User: The target is an ArsR family transcriptional regulator from Actinomycetota.

Target sequence: MGDASRVAILRHLLLGEHKVADLTAHLGLAQSTVSKHLACLRDCGLVESRPVGRSSVFSLTHPDAVLKVFAAAEELLAATGDAVTLCPVYGEGAAQ

Starting antibody Fv, numbered sequentially along each chain: VH: EVQLVESGGGLVQPGGSLRLSCAASGYTFRNSLINWVRQAPGKGLEWMGWITVYYGLTIYADSVKGRFTFSLDTSKSTAYLQMNSLRAEDTAVYYCARTGHDFYMDYWGQGTLVTVSS VL: DIQMTQSPSSLSASVGDRVTITCKASQNIDRELAWYQQKPGKAPKALIYSADTLDSGVPYRFSGSGSGTDFTLTISSLQPEDFATYYCQQYYVFRYTFGQGTKVEIK

The predicted pose of the binder on its target:
Amino acid sequence: MGDASRVAILRHLLLGEHKVADLTAHLGLAQSTVSKHLACLRDCGLVESRPVGRSSVFSLTHPDAVLKVFAAAEELLAATGDAVTLCPVYGEGAAQ
Amino acid sequence: EVQLVESGGGLVQPGGSLRLSCAASGYTFRNSLINWVRQAPGKGLEWMGWITVYYGLTIYADSVKGRFTFSLDTSKSTAYLQMNSLRAEDTAVYYCARTGHDFYMDYWGQGTLVTVSS
Amino acid sequence: DIQMTQSPSSLSASVGDRVTITCKASQNIDRELAWYQQKPGKAPKALIYSADTLDSGVPYRFSGSGSGTDFTLTISSLQPEDFATYYCQQYYVFRYTFGQGTKVEIK
């Protein structure tokens, strides 16, 4: 569950920086859920944030690396219900 | 209103080069990506790849990898397709198409014809 | 790459007919499928995204359904302006692919 939402967030961030509100609108997820995933991704060093007015915008720290991981996973034909099946870059393998 | 306008098509000899332009207007260019899609005469649509505007990241279809290059001039809200080592089988109408937040191609240009012939 | 197979390749129909076009993916693509309409000499136009969501301004006679690998585009009552070629397209993976197209012709 968290992996699918984190993958979707990363996919949107490949388009560019987003506010939390933008991601909640596009993903249909609660703001608290999106914020929790973004905090986890920031702790892992995959996203960063900066203030813009009263909001924070989030962006990828390593966009080229994120794309390469998605592309490699697609080549492996690792089929799940999600865009890619990834260990430990996107979640549970690095649960700390 | 969102508009995409391709230009730069024409007649070129095999082995030649050509650069196509895709001028975008009517939306915030930075949070999108631009696809290139071609259609040979009487044939279906072939996805050639895309470029993300914000990060400049690219994915190319295998059929064009190594010969074609995507680039951007964000100050002009324009994407470019550089085609090198052109072959007769590259003859097609070339479209650019925007992908926004819903990840489908929601706006398309009218296309520009490239003819590769001796 | 994910192969997208459309059926039929072509069909003939009369104004007022119900038309059904299918699209089958070579692997599960969840609901990440779009349908496009292309008239001769024109650019493709988006009709449906997320398998069943109509794009803005698309008439309600168009509908989409399906998830996983099997998808359907339906035109409930064919109009003269609907004679065109229809393409499905997956955007589940970054390497997008189109179906080969279905031509809808006047009977």

Model: Every structure and binding outcome here comes from prediction rather than measurement.

User: What does heavy N31->Q/Y54->N do?

Model: It is predicted to impair binding. Heavy Q31 keeps the hydrogen bond to the backbone of target E17, but heavy N54 reaches only target G16, losing the tyrosine's packing and hydrogen bond with E17. That loss may contribute, though the substitutions are not separated. The starting design remains the incumbent.

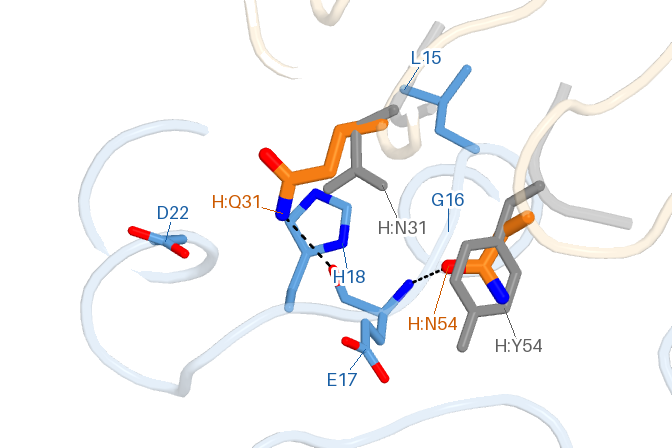
Heavy N31->Q/Y54->N near target G16 and E17, with old side chains gray, new ones orange and target residues blue. In every panel, a dashed line is a polar contact in that particular model; the text goes by what most predictions agree on, which may be fewer bonds.

User: How about heavy T52->S/light D30->L?

Model: The prediction is essentially unchanged, so the incumbent stays. Heavy 52 only grazes target L14 as either residue, and light 30 has no lasting contact. Both seem peripheral, although a few contacts shift elsewhere.

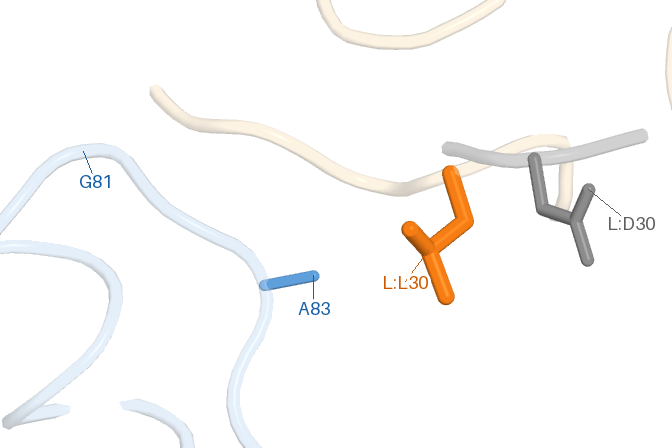
Light D30->L with target G81 and A83.

User: And heavy L57->P/light F94->S?

Model: This mutant comes out far behind in the prediction, with no reliable bound arrangement. In the incumbent, heavy L57 in CDR-H2 rests against target P63, D64 and L67, while light F94 in CDR-L3 covers target R11, L14, L67 and F70. Proline could distort its loop and serine removes much hydrophobic surface, so either could be responsible.

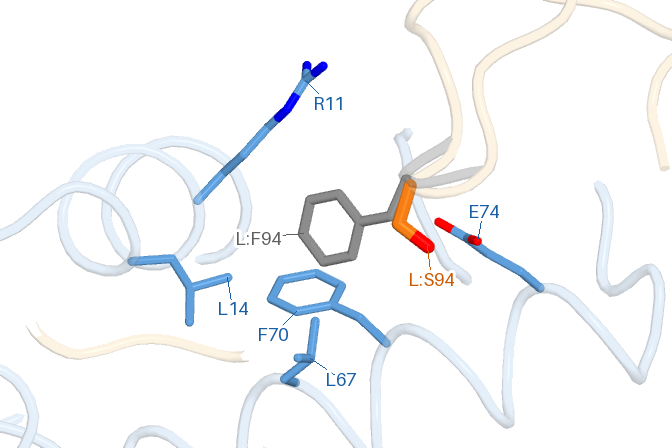
Light F94->S overlaid on the incumbent's pose, with target R11, L14, L67, F70 and E74.

User: What happens with heavy R30->Q/L33->F/Y55->D?

Model: It comes out level in the prediction and is not kept. Heavy D55 retains target P63 but loses the tyrosine's contacts with target L14 and L60. Heavy F33 extends from target L15 to L14, perhaps compensating. Heavy 30 is marginal before and after.

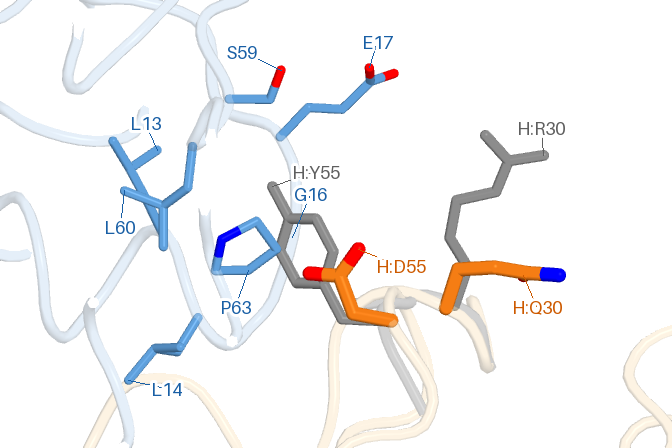
Heavy R30->Q/Y55->D with target L14, E17, L60 and P63.

User: What about heavy S32->R/Y54->N?

Model: Predicted binding hardly moves, and the incumbent stands. Heavy 32 only brushes target L15 either way. Heavy N54 again loses target E17, this time lying against target L15 and G16. The tyrosine thus appears dispensable in some settings.

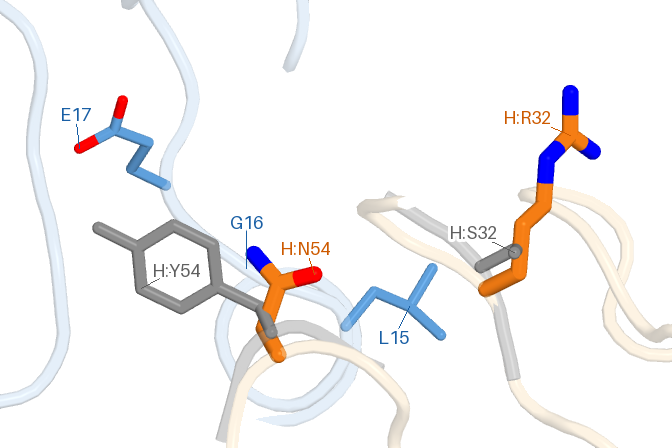
Heavy S32->R/Y54->N beside target L15, G16 and E17.

User: Does heavy I59->Q/light D30->E make a difference?

Model: No appreciable one is predicted, so neither is kept. Heavy I59 sits against target L67, whereas glutamine only skims L67 and A71, suggesting that this contact is expendable. Light 30 still has no stable partner.

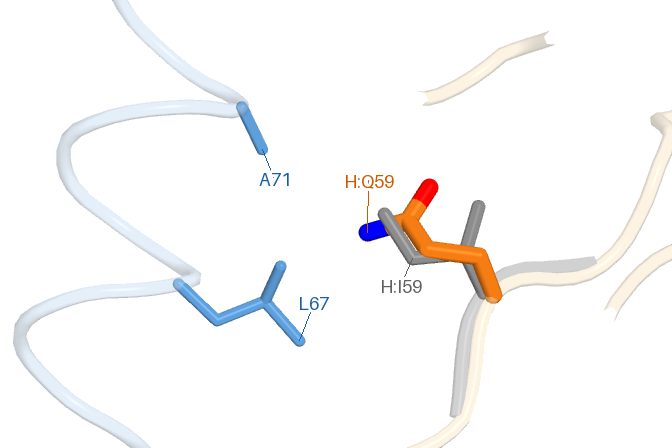
Heavy I59->Q near target L67 and A71.

User: How does heavy Y54->K/Y55->I fare?

Model: It falls behind the incumbent in the prediction. Heavy K54 touches target G16 but loses E17, despite their opposite charges. Heavy I55 keeps target L14 and P63, but loses L60 and cannot replace the tyrosine's hydrogen bond to its backbone. Removing both neighboring rings may cost more than removing one.

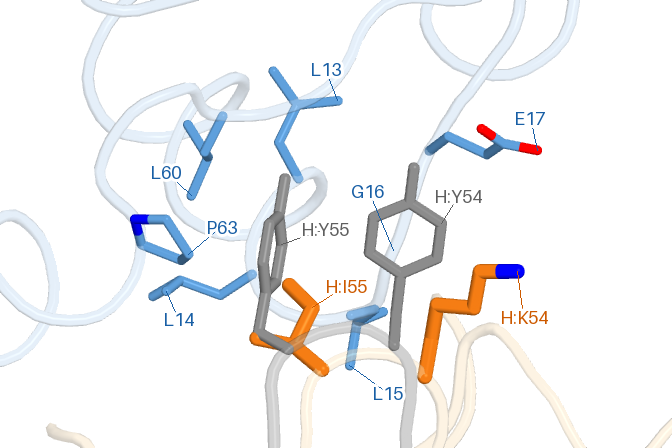
Heavy Y54->K/Y55->I with target L14, G16, E17, L60 and P63.

User: And heavy S32->N/L57->Q?

Model: The prediction is a draw, leaving the incumbent in place. Like leucine, heavy Q57 lies against target P63 and L67, and it adds hydrogen bonds to target D64 and the P63 backbone. A flexible polar side chain apparently fits this partly polar spot. Heavy 32 stays at the fringe of target L15.

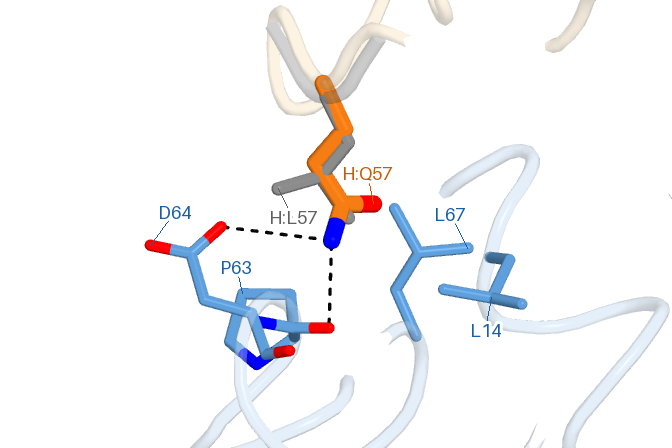
Heavy L57->Q with target P63, D64 and L67.

User: What does heavy Y55->W/L57->F/G100->Y do?

Model: The trio is predicted to impair binding. Heavy W55 keeps the tyrosine's packing, with hydrogen bonds to the target L13 and L14 backbone replacing the one to L60. Heavy F57 keeps leucine's partners, and heavy 100 still only grazes target L15. However, heavy W50 and I59 lose target L67, and heavy N31 loses its bond to target E17. The added bulk may displace these neighbors.

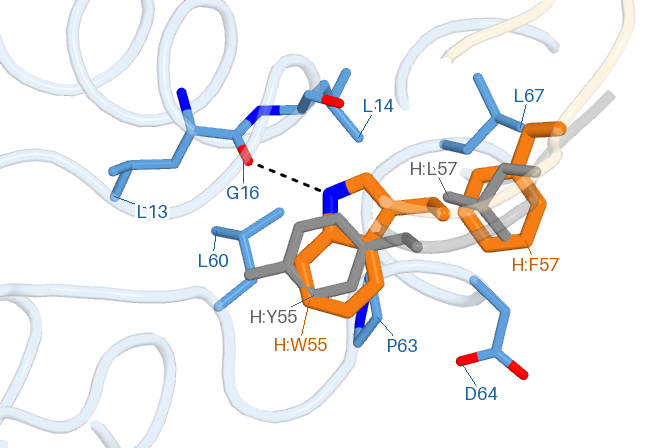
Heavy Y55->W/L57->F with target L13, L14, L60, P63 and L67.

User: How about heavy Y55->Q/light Y92->R?

Model: This pair comes out behind in the prediction. Heavy Q55 holds only target P63, giving up L14 and L60. Light 92 stays at the edge of target R11, where arginine could be unwelcome. Heavy D55 loses the same contacts in a mutant that draws level, so those losses alone may not explain this.

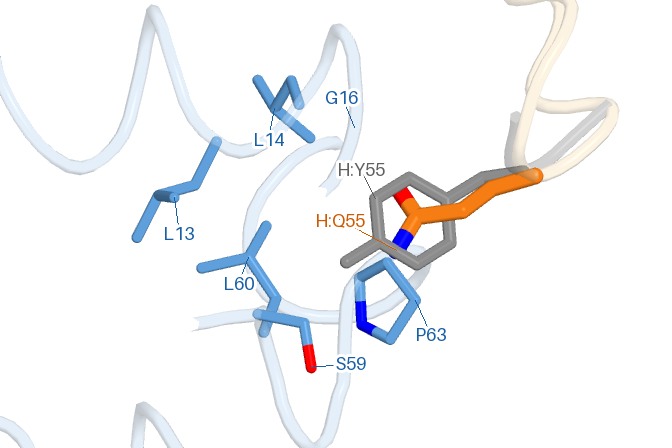
Heavy Y55->Q with target L14, L60 and P63.

User: And heavy T99->R/F103->K/light F94->W?

Model: Together they are predicted to impair binding. Heavy F103 in CDR-H3 nestles against target R11, H12 and L15; lysine loses that and brings a positive charge close to R11. The light E32 salt bridge and light Y91 backbone hydrogen bond to R11 also vanish, making repulsion a plausible cause. Light W94 loses target L67 but strengthens its contact with target E74, while heavy R99 just reaches target L15.

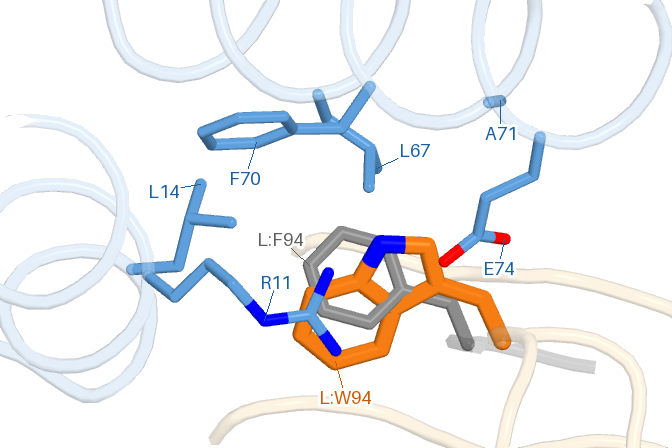
Light F94->W with target R11, L14, L67, F70 and E74.

User: What about heavy Y54->F/H101->K?

Model: Predicted binding stays about the same, as does the incumbent. Heavy F54 still covers target G16 and E17 without the hydrogen bond, suggesting the hydroxyl is optional. Heavy K101 keeps touching target H26, but loses the histidine's hydrogen bond to it and the contact with target H18.

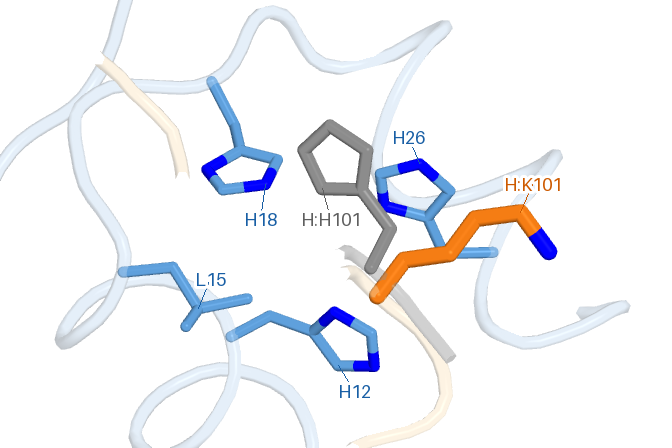
Heavy H101->K with target H12, L15, H18 and H26.

User: What happens with heavy I34->M/light Y92->N/V93->T?

Model: This mutant is predicted to improve binding and becomes the incumbent. Heavy 34 has no persistent target contact as either residue. Light N92 brushes target E74 as well as R11, and light T93 rests against E74 as valine does. Small polar residues may suit these charged surroundings, but the contacts do not really explain the gain or single out a substitution.

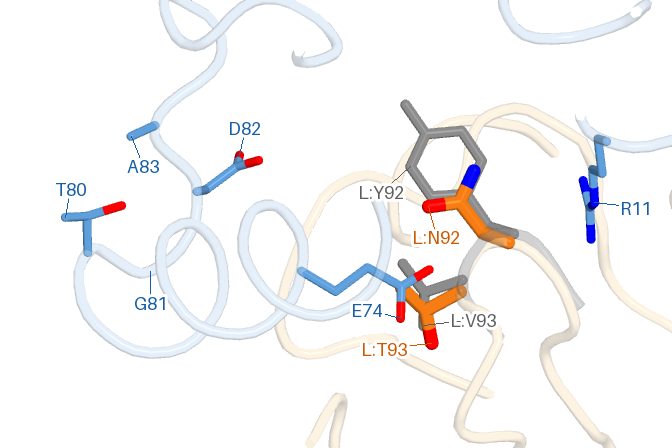
Light Y92->N/V93->T with target R11 and E74.

User: On that incumbent, what does heavy H101->D/light F94->L do?

Model: It comes out ahead in the prediction, and both substitutions carry forward. Heavy H101 hydrogen-bonds to target H26, whereas aspartate bonds to target H12, H18 and H26. A compact carboxylate plausibly suits this cluster of histidine donors. Light L94 gives up target R11 and L14 and gains A71, keeping L67, F70 and the backbone hydrogen bond to E74. Either substitution, or both, could supply the gain.

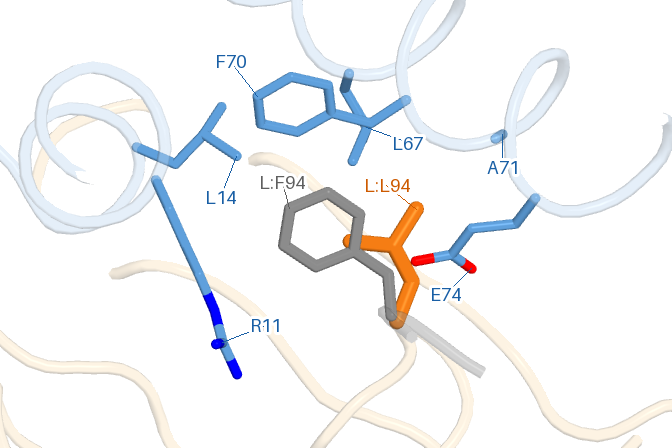
Light F94->L with target R11, L14, L67, F70, A71 and E74.

User: How does heavy L33->I/D101->H/light N92->Y fare?

Model: It is predicted to impair binding severely. Heavy H101 still bonds to target H18 and H26, but engages H12 only through a backbone hydrogen bond and lacks aspartate's charge. Heavy I33 keeps target L15, and light 92 remains marginal at target E74. These modest contact changes do not account for so large a drop.

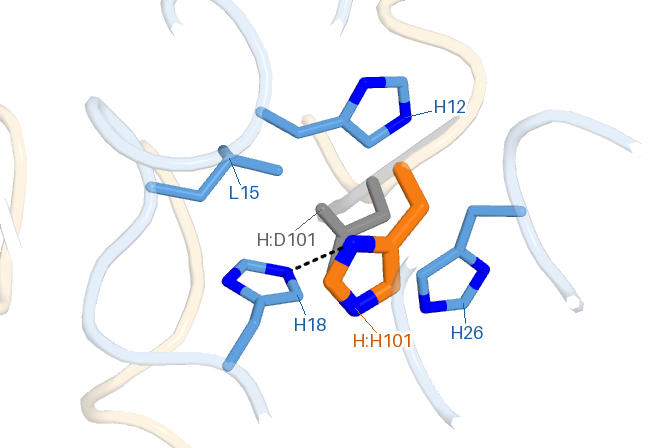
Heavy D101->H among target H12, L15, H18 and H26.

User: And heavy L33->A/light N92->Y/L94->F?

Model: The prediction puts it behind the incumbent. Heavy A33 scarcely reaches target L15, which leucine covers. Light F94 regains target R11 and L14 but loses A71, and light Y92 only skims R11 and E74. Heavy D101 remains, so the aspartate alone does not secure the predicted advantage.

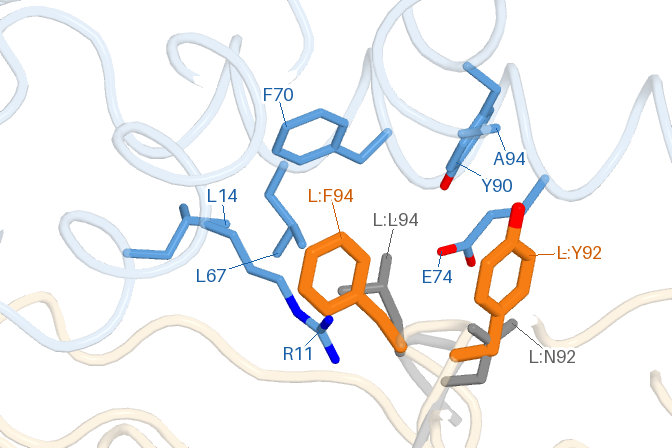
Light N92->Y/L94->F with target R11, L14, L67, F70 and E74.

User: What about heavy D101->N/M105->L/light N92->Y?

Model: This mutant comes out behind in the prediction. Heavy N101 keeps hydrogen bonds to target H18 and H26, but engages H12 only through a backbone bond and stays closely packed only with H26. Heavy 105 has no lasting contact, and light 92 remains peripheral. Losing the charge may matter, but light N92->Y accompanies every replacement of D101 and could share the blame.

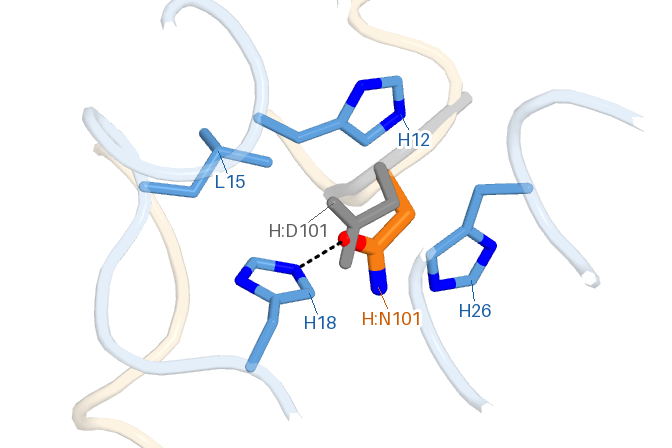
Heavy D101->N among target H12, L15, H18 and H26.

User: Which design is best overall, and what does this target want?

Model: The best carries heavy I34->M/H101->D/light Y92->N/V93->T/F94->L. It comes out far ahead of the starting design in the prediction, with a confidently modelled interface.

Its sequence is: VH: EVQLVESGGGLVQPGGSLRLSCAASGYTFRNSLMNWVRQAPGKGLEWMGWITVYYGLTIYADSVKGRFTFSLDTSKSTAYLQMNSLRAEDTAVYYCARTGDDFYMDYWGQGTLVTVSS VL: DIQMTQSPSSLSASVGDRVTITCKASQNIDRELAWYQQKPGKAPKALIYSADTLDSGVPYRFSGSGSGTDFTLTISSLQPEDFATYYCQQYNTLRYTFGQGTKVEIK

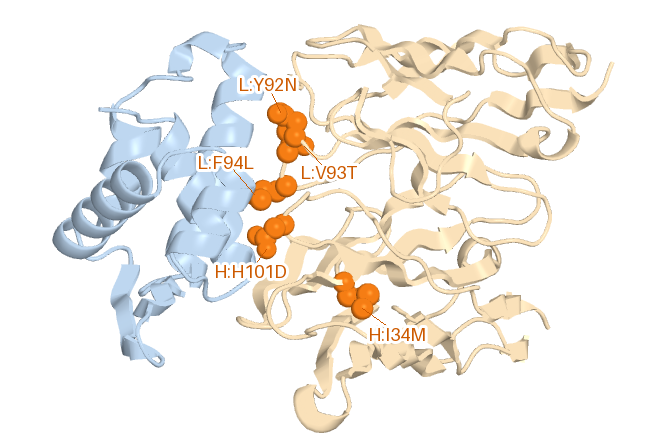
The whole final complex, with the target pale blue, the binder pale orange and side chains that differ from the start as orange spheres.

The predictions favor aspartate at heavy 101, facing target H12, H18 and H26, and leucine at light 94, against target L67 and F70. They also favor small polar residues at light 92 and 93 near target E74. These preferences all rest on combined substitutions.

Around target R11, the favored design keeps aromatic heavy F103, acidic light E32 and the backbone bond from light Y91. Heavy L33 covers target L15, heavy Y54 lies along target G16 and E17, and heavy Y55 spans target L14, L60 and P63. Heavy W50, L57 and I59 gather around target L67. Phenylalanine appears tolerable at heavy 54, as does glutamine at heavy 57 or 59.

The predictions argue against positive charge near target R11, removing both CDR-H2 tyrosines, and enlarging heavy 55, 57 and 100 together. They especially disfavor pairing proline at heavy 57 with serine at light 94, and undoing heavy D101 and light N92 alongside isoleucine at heavy 33.